# Reshaping a nanobody against a nucleotidyl transferase domain

A phenylalanine on one of the target's helices stood out in this site, its ring met by three side chains of the starting nanobody. The target was a polymerase nucleotidyl transferase domain-containing protein from Planctomycetota, possibly a single domain of it.

Target sequence: MATARRICLETVTDPRYEIFLFGSRARGHCDHGSDVDIGIAGPEPLPGGISHLLWLLTESDVPWRCQVVDFALVTDEAFRQHAHEGREIWRAAH

Starting nanobody: EVQLVESGGGVVQPGGSLRLSCVASRITFPLQLMAWYRQTPGNQRDWLATILLFGSTFYADSVKGRFTVSRDNAKNTVYLQMNSLRPEDTALYYCRDLNLDYWGQGTLVTVSS

In silico complex, binder last:
């Protein structure tokens, strides 16, 4: 977990972007095989997209599969609200 | 341009089951955020479930425990397994790419005795 958090913070350096853990791991309802669901939220879609970050996480020694969601691109409020419940903030937006 | 095609709808009795499929084509990589919605006449489309690329799932309270979303990335297909169907589940069911706002054409599910 700490390695995934570090990679995200080092890659998404713009302080306007909030970075957080969501899904089953954030809610504490996961097993050892659960994916790591990472959210990014800022005033606009992350410049350059999430592909570079996802590649860095995939090529790292993180023992879990990581998924990254750019919430500026999410077009559904019901899903957004559901995903934001119980999330763990890694970096708040400034 | 991504194309999404739903299938598997039909008529089923209350308490029955159906499995819907959503096949994505004209893609280079599996789509990251896929969701199922349903719509009854005169109403907005309701979000039901979302599945992320590696299988994390999220459900609306109204279907949690009865519906299961899954995916087969090798086939570019997302599934919705619907169990314990009720007459109020009668609707047009859509899959959607939540990032690119692409919708399928819908598949009709009718639950009646």
């Amino acid at each position: 977990m700490a390695t995934a958090r570090r990679i995200c913070l080092e890659t998404v350096t713009d302080p306007r972007y909030e970075i957080f853990l969501f899904g089953s791991r954030a809610r504490g309802h996961c097993d050892h095989g659960s994916d790591v669901d990472i959210g990014i939220a800022g005033p606009e879609p992350l410049p350059g997209g999430i592909s570079h970050l996802l590649w860095l996480l995939t090529e790292s020694d993180v023992p879990w599969r990581c998924q990254v969601v750019d919430f500026a691109l999410v077009t559904d409020e019901a899903f957004r609200q559901h995903a934001h419940e119980g999330r763990e903030i890694w970096r708040a937006a400034h | 341009e991504v194309q999404l095609v739903e299938s598997g709808g039909g008529v089923v009795q209350p308490g029955g089951s159906l499995r819907l499929s959503c096949v994505a084509s004209r893609i280079t990589f599996p789509l990251q955020l896929m969701a199922w919605y349903r719509q009854t006449p005169g109403n907005q489309r309701d979000w039901l479930a979302t599945i992320l690329l590696f299988g994390s799932t999220f459900y609306a309270d109204s279907v949690k425990g009865r519906f299961t979303v899954s995916r087969d990335n090798a086939k570019n297909t997302v599934y919705l397994q619907m169990n314990s169907l009720r007459p109020e589940d009668t609707a047009l069911y859509y899959c959607r790419d939540l990032n690119l706002d692409y919708w399928g054409q819908g598949t009709l599910v009718t639950v009646s005795s």

That residue, target Phe79, lay against binder Trp47 in the framework and Thr50 and Phe58 in CDR2, the second of the three binding loops. Numbering runs sequentially along each chain, without an antibody scheme. All structures and binding effects here are computed predictions, not experimental findings.

Round 1. The replacements p.Arg96Asp and p.Leu98Ser changed CDR3, where Arg96 had hydrogen-bonded to target Thr75 and Leu98 had grazed Leu73, Val74 and Asp76. The binder bearing them was predicted to engage the target less tightly than the starting design, which remained the running best. No reliable pose emerged. The new aspartate may have been repelled by target Asp76.

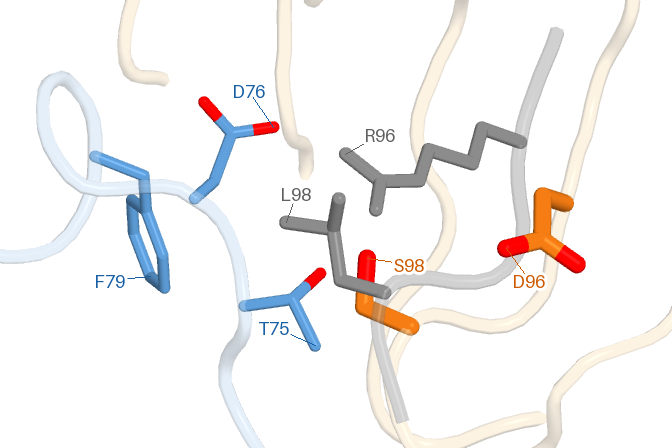
Replacements p.Arg96Asp and p.Leu98Ser near target Thr75, Asp76 and Phe79, with old side chains gray, new ones orange and target residues blue. Dashes in these pictures mark polar contacts in a single prediction; a bond that most other predictions lack is treated as absent in the text.

Round 2. Next came p.Leu33Ile in CDR1 and p.Leu52His in CDR2. Both leucines had touched target Val69, and Leu52 also Asp37 and Gln67. Put simply, the pair made the modelled binder stick less tightly. Its placement was uncertain, but either change could have spoiled the fit against these strand residues.

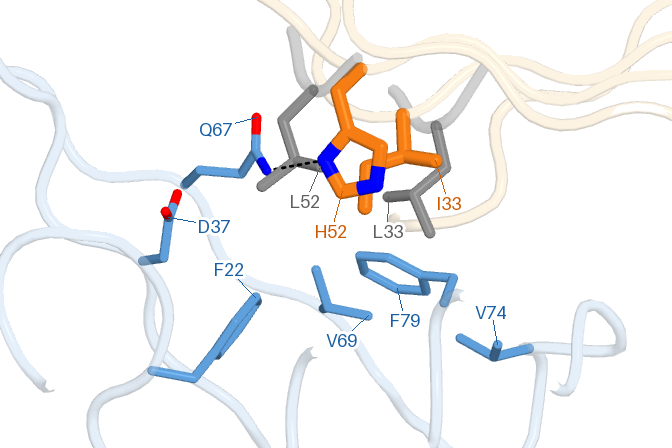
Replacements p.Leu33Ile and p.Leu52His beside target Asp37, Gln67 and Val69.

Round 3. On its own, p.Leu33Val shortened the CDR1 side chain resting on target Val69. Afterwards, the predicted affinity was lower. The new contacts could not be established, though valine may have had too little reach in this setting.

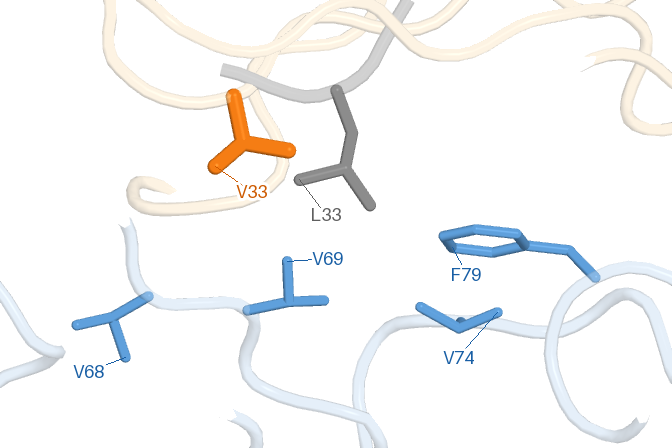
Replacement p.Leu33Val with target Val68, Val69, Val74 and Phe79.

Round 4. The replacement p.Leu52Arg put a positive charge where leucine had met target Asp37, Gln67 and Val69. This binder was expected to engage the target less tightly than the running best. It found no dependable pose. Any attraction to Asp37 apparently did not repay crowding a long, charged group into a partly nonpolar spot.

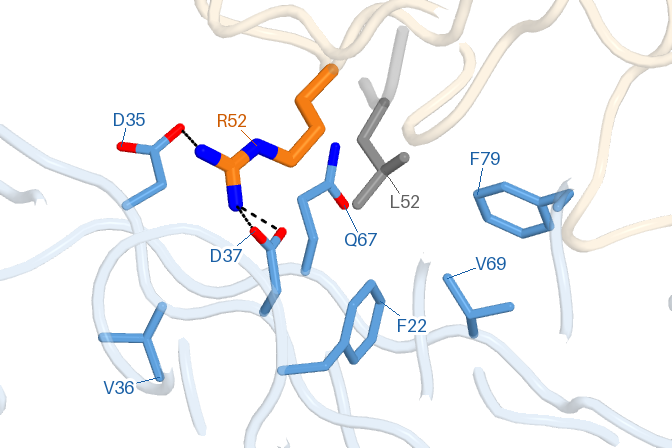
Replacement p.Leu52Arg among target Phe22, Asp37, Gln67 and Val69.

Round 5. This round combined p.Gln32Asp and p.Leu33Val in CDR1 with p.Leu53Phe and p.Phe54Leu in CDR2. On the target, Gln32 had brushed Ile50 and Val68, Leu33 had touched Val69, Leu53 had made a backbone hydrogen bond to Gln67, and Phe54 had covered Asp35, Arg65 and Cys66. The set made the modelled binder stick more tightly, and it became the running best.

Binder Leu54 lay against target Arg65 and Gln67, with backbone hydrogen bonds to both, and binder Leu31 reached target Ile50. Asp32 had no lasting contact, while Val33 and Phe53 only skimmed the target. A better-seated CDR2 may have offset the valine, which had been unfavorable alone, but no single replacement could be credited.

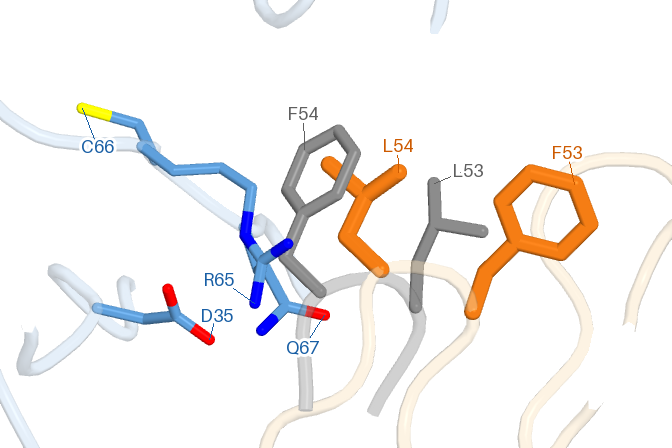
Replacements p.Leu53Phe and p.Phe54Leu with target Asp35, Arg65, Cys66 and Gln67.

Round 6. In CDR2, p.Gly55Tyr added a ring where glycine had scarcely reached target Asp35. After this, the computed affinity was much lower. No trustworthy pose remained. The loop possibly needed glycine's small size or backbone freedom.

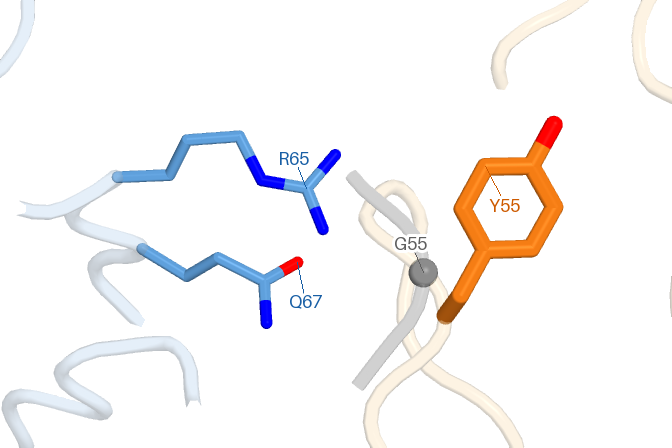
Replacement p.Gly55Tyr near target Arg65 and Gln67.

Round 7. In CDR3, p.Asn99Leu removed an amide that had hydrogen-bonded to the backbone of target Leu73. The binder bearing it was predicted to engage the target more tightly than the running best, and took its place. Leu99 nestled against Leu73, and binder Val33 gained target Val69, although binder Leu31 lost target Ile50. Burying two leucines together was plausibly worth more than a hydrogen bond that water could also supply.

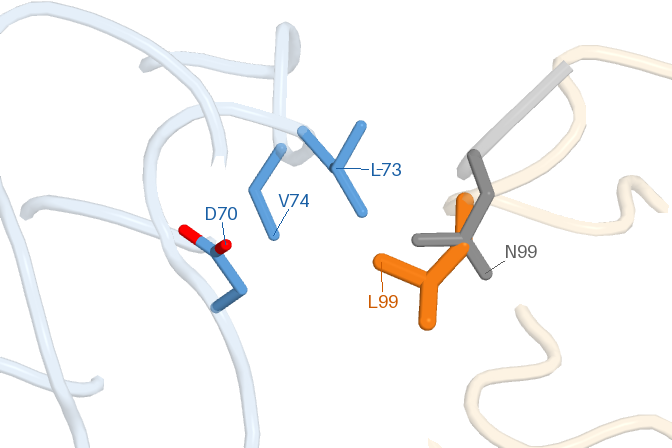
Replacement p.Asn99Leu beside target Asp70, Leu73 and Val74.

Round 8. CDR2 received p.Thr50Met, p.Leu52His, p.Leu54Arg and p.Phe58Val. The old target partners were Phe79 for Thr50; Phe22, Gln67 and Val69 for Leu52; Asp35, Arg65 and Gln67 for Leu54; and Phe22, Gly23, Phe79 and His82 for Phe58. Together, the changes made the modelled binder stick far less tightly. It could not be placed reliably, probably because so much packing was disturbed at once.

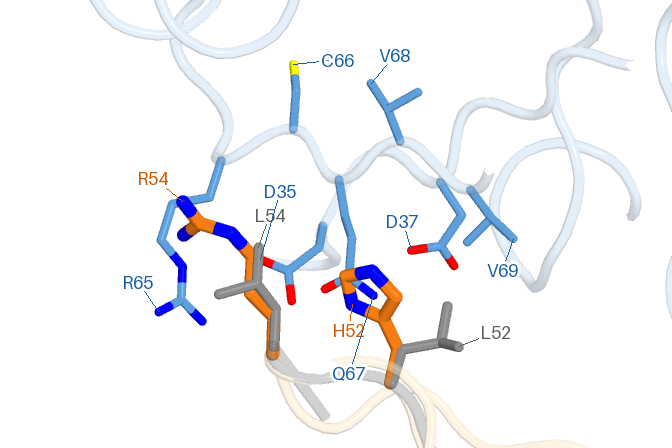
Replacements p.Leu52His and p.Leu54Arg, overlaid on the earlier pose, with target Asp35, Asp37, Arg65 and Gln67.

Round 9. Here p.Pro30Asp, p.Leu52Ser, p.Ser56Asn and p.Leu99Ala spanned all three loops. Pro30 had lacked a steady partner, Leu52 had touched target Phe22, Gln67 and Val69, Ser56 had hydrogen-bonded to target Asp37, and Leu99 had met target Leu73. Afterwards, the predicted affinity was much lower. The pose was unresolved, but trimming two leucines likely cost nonpolar contact.

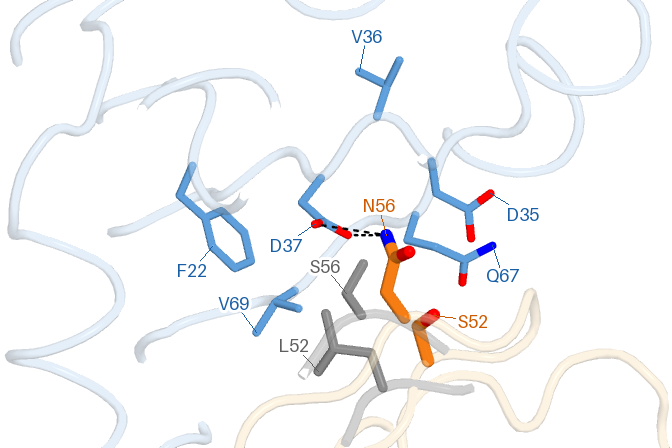
Replacements p.Leu52Ser and p.Ser56Asn near target Phe22, Asp37 and Gln67.

Round 10. The replacements were p.Leu52Tyr, p.Leu54Lys, p.Phe58Leu and p.Arg96Glu. The three CDR2 residues had covered a patch including target Phe22, Gln67 and Phe79, while Arg96 had hydrogen-bonded to target Thr75 and formed a salt bridge with Asp76. This binder was predicted to engage the target far less tightly than the running best. With no credible pose, charge reversal beside Asp76 was only one possible cause.

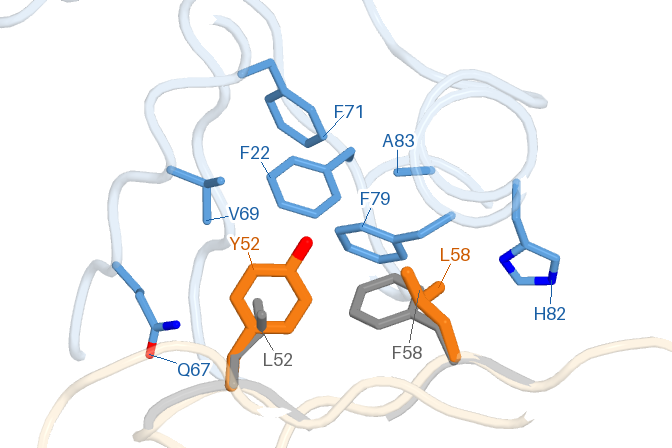
Replacements p.Leu52Tyr and p.Phe58Leu, overlaid on the earlier pose, with target Phe22, Val69, Phe79 and His82.

Round 11. This round joined p.Leu52Ile, p.Phe58Ile, p.Tyr59Arg and p.Leu99Tyr. Leu52 and Phe58 had shared target Phe22, Tyr59 had made a backbone hydrogen bond to target His82, and Leu99 had rested on target Leu73. Put simply, the set made the modelled binder stick much less tightly. Its contacts were uncertain. Both isoleucines were still hydrophobic, so shape may have mattered, though the other two changes could equally have been responsible.

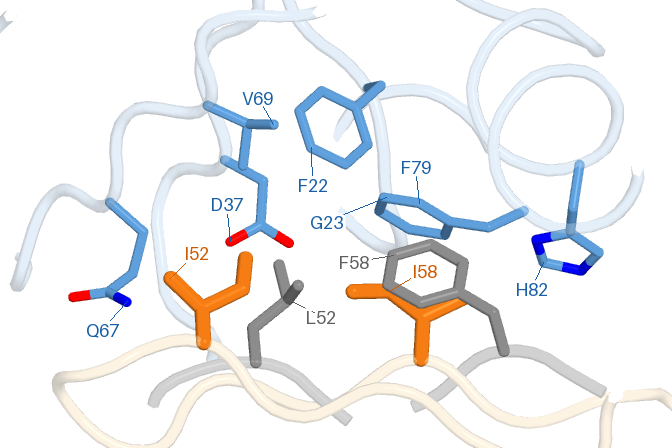
Replacements p.Leu52Ile and p.Phe58Ile among target Phe22, Gly23, Val69 and Phe79.

Round 12. The pair p.Leu31Pro and p.Ser56Thr altered a CDR1 leucine then lacking steady contact and the CDR2 serine hydrogen-bonded to target Asp37. After both, the predicted affinity was higher, and this became the running best. Pro31 met the target's own Leu54, while Thr56 kept the hydrogen bond and also pressed against Asp37. Binder Phe58 gained target Arg27 and Ala83, and binder Leu52 lost target Val69. Proline may have stiffened its loop and threonine's methyl filled a gap, but their contributions were not separated.

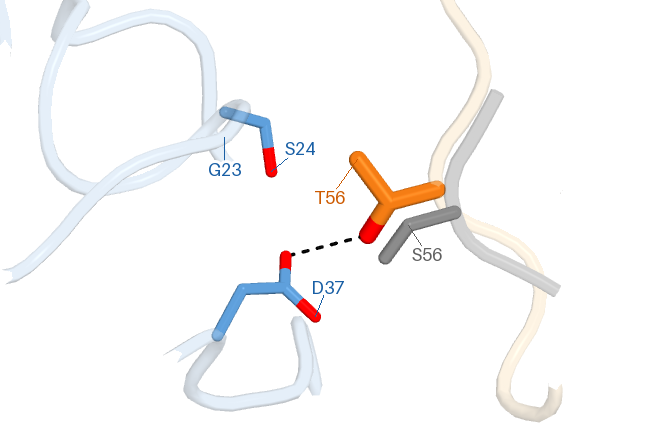
Replacement p.Ser56Thr beside target Gly23, Ser24 and Asp37.

Round 13. With p.Thr50Val, a methyl replaced the hydroxyl of a CDR2 residue lying against target Phe79. The resulting binder was expected to engage the target far less tightly than the running best. Val50 still touched Phe79, and binder Leu52 and Leu98 gained target Val69 and Val74, respectively. However, binder Pro31 left target Leu54, and binder Leu54 lost its backbone hydrogen bond to target Gln67. The local contact did not explain the drop; perhaps the hydroxyl had helped position the loops.

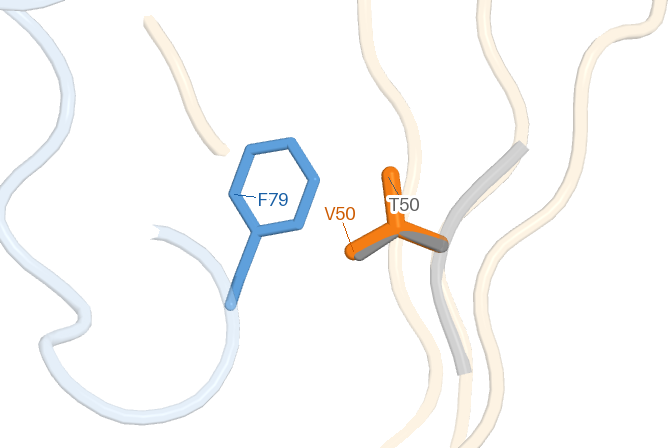
Replacement p.Thr50Val next to target Phe79.

Round 14. In CDR2, p.Phe53Tyr accompanied p.Phe58Gly. Phe53 had made a backbone hydrogen bond to target Gln67, and Phe58 had sat among target Phe22, Gly23, Arg27, Phe79 and Ala83. The pair made the modelled binder stick far less tightly. No convincing pose was found, and emptying that pocket seemed the likelier cause.

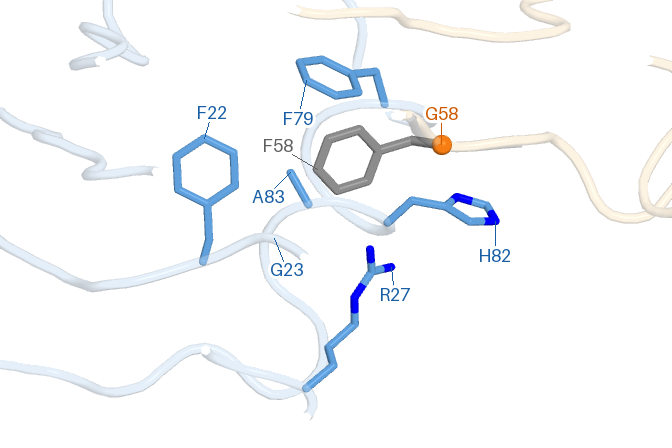
Replacement p.Phe58Gly, overlaid on the earlier pose, with target Phe22, Arg27, Phe79 and Ala83.

Round 15. Alone, p.Phe58Tyr added a hydroxyl to the ring held by target Phe22, Phe79 and their neighbors. After it, the computed affinity was much lower. Tyr58 touched target Phe22, Phe79, His82 and Ala83 and hydrogen-bonded to the Gly23 backbone, but no longer met Arg27. Binder Pro31 and Val33 lost target Leu54 and Val69. Accommodating the hydroxyl may have tilted CDR1 away, buying one bond at the expense of packing elsewhere.

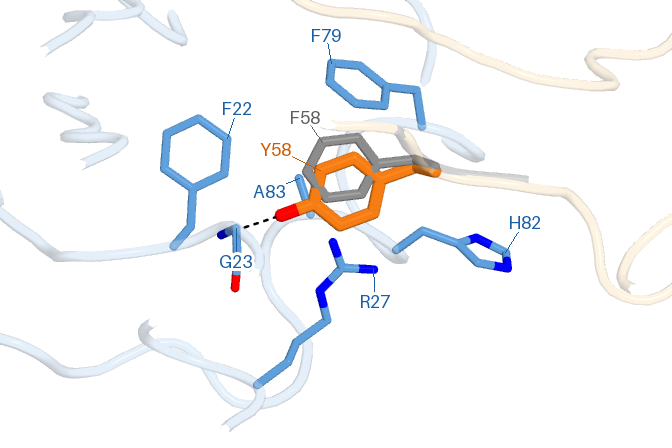
Replacement p.Phe58Tyr among target Phe22, Gly23, Phe79 and His82.

Round 16. Next, p.Thr56Lys and p.Leu98Phe changed the CDR2 hydrogen-bond partner of target Asp37 and a CDR3 leucine touching target Phe79. The binder bearing them was predicted to engage the target much less tightly than the running best. Its position was undetermined. Although lysine complemented the aspartate's charge, either larger side chain may have lacked room.

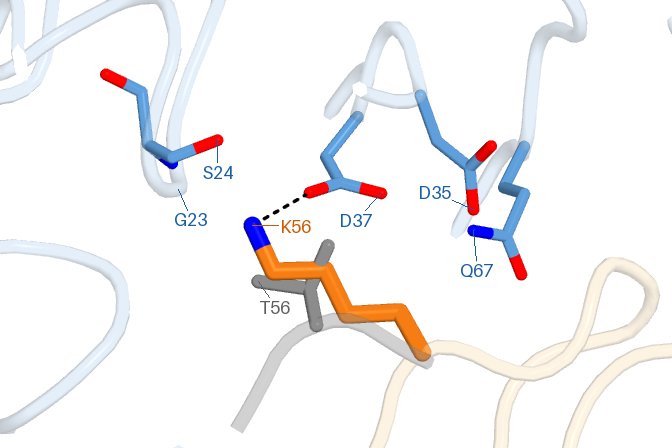
Replacement p.Thr56Lys near target Ser24, Asp35 and Asp37.

Round 17. The pair p.Leu52Ser and p.Leu54Phe altered CDR2. Leu52 had leaned on target Phe22 and Asp37, and binder Leu54 on target Asp35, Arg65 and Gln67, with a backbone hydrogen bond to Gln67. These changes made the modelled binder stick far less tightly. No clear pose resulted. Since the starting design had accommodated Phe54, suspicion fell more on the small, polar serine.

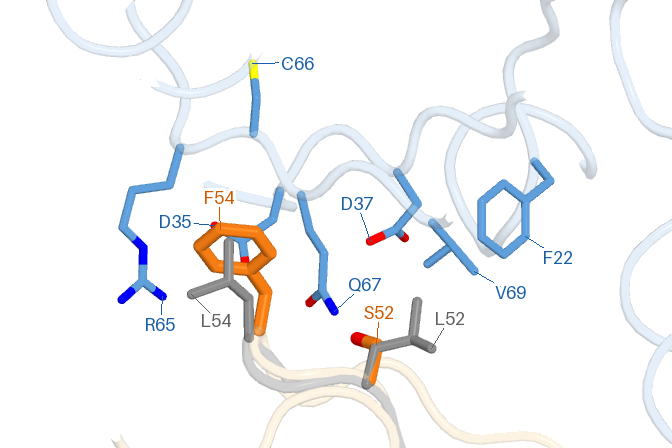
Replacements p.Leu52Ser and p.Leu54Phe, overlaid on the earlier pose, with target Phe22, Asp37, Arg65 and Gln67.

Round 18. By itself, p.Thr56Phe put a ring where threonine had touched and hydrogen-bonded to target Asp37. Afterwards, the predicted affinity was far lower. The contacts could not be assigned, but a bulky group without a hydroxyl presumably suited the carboxylate poorly.

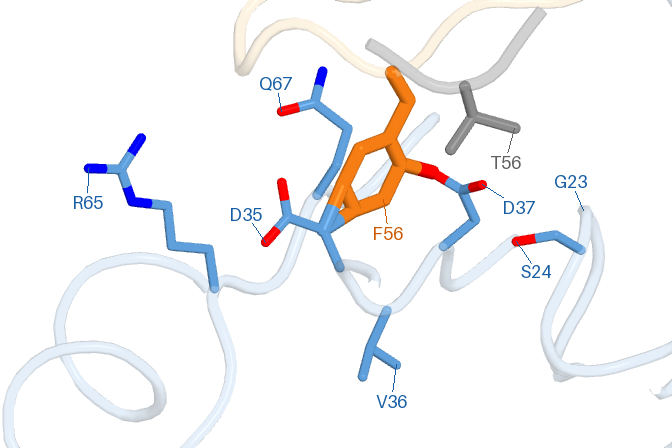
Replacement p.Thr56Phe with target Gly23, Ser24, Asp35 and Asp37.

Round 19. The replacements p.Leu52Ile and p.Leu54Gly changed the leucine against target Phe22 and Asp37 and the one against target Asp35, Arg65 and Gln67. This binder was expected to engage the target far less tightly than the running best. It had no well-defined pose. Isoleucine's branching may have fitted badly, or glycine may have removed packing and loosened CDR2.

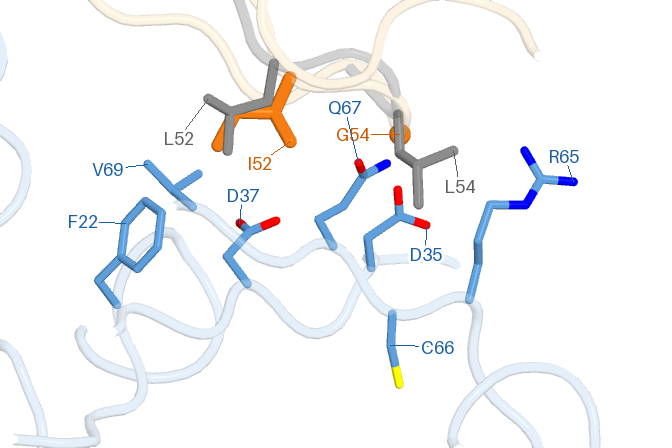
Replacements p.Leu52Ile and p.Leu54Gly beside target Phe22, Asp37, Arg65 and Gln67.

The overall best was the design from round 12, carrying p.Leu31Pro, p.Gln32Asp, p.Leu33Val, p.Leu53Phe, p.Phe54Leu, p.Ser56Thr and p.Asn99Leu. It was predicted to bind far more tightly than the start, with a confidently modelled interface.

Final nanobody: EVQLVESGGGVVQPGGSLRLSCVASRITFPPDVMAWYRQTPGNQRDWLATILFLGTTFYADSVKGRFTVSRDNAKNTVYLQMNSLRPEDTALYYCRDLLLDYWGQGTLVTVSS

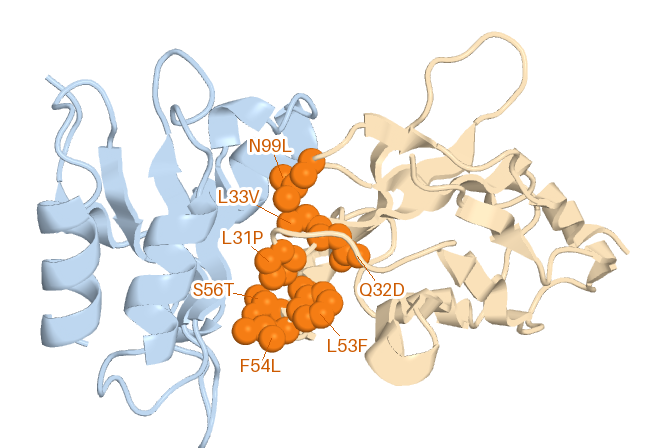
The whole final complex, with the target pale blue, the binder pale orange and side chains that differ from the start as orange spheres.

The predictions favored an interface carried by closely fitted CDR2 side chains. At binder position 58 they preferred phenylalanine, even over tyrosine, against target Phe22 and Phe79. Small hydroxyl-bearing residues suited position 50, on target Phe79, and position 56, facing target Asp37. Leucine was favored at 52 and 54, although mostly on evidence from combined replacements, and binder residues 53 and 54 made backbone hydrogen bonds to target Gln67.

Around this core, the favored design set binder Leu99 on target Leu73, the only gain traced to a single replacement. Compact, nonpolar Pro30, Pro31 and Val33 in CDR1 met target Ile50, Leu54 and Val69, and binder Arg96 hydrogen-bonded to target Thr75. Framework Tyr37 and Trp47 contacted target Asp76 and its adjoining helix but were never varied.

The predictions argued against large rings at binder positions 55 and 56, arginine at 52, valine at 50 and, less certainly, acids at 96 or smaller residues at 58. They favored preserving the fit across all three loops over gaining an isolated hydrogen bond or an opposite charge.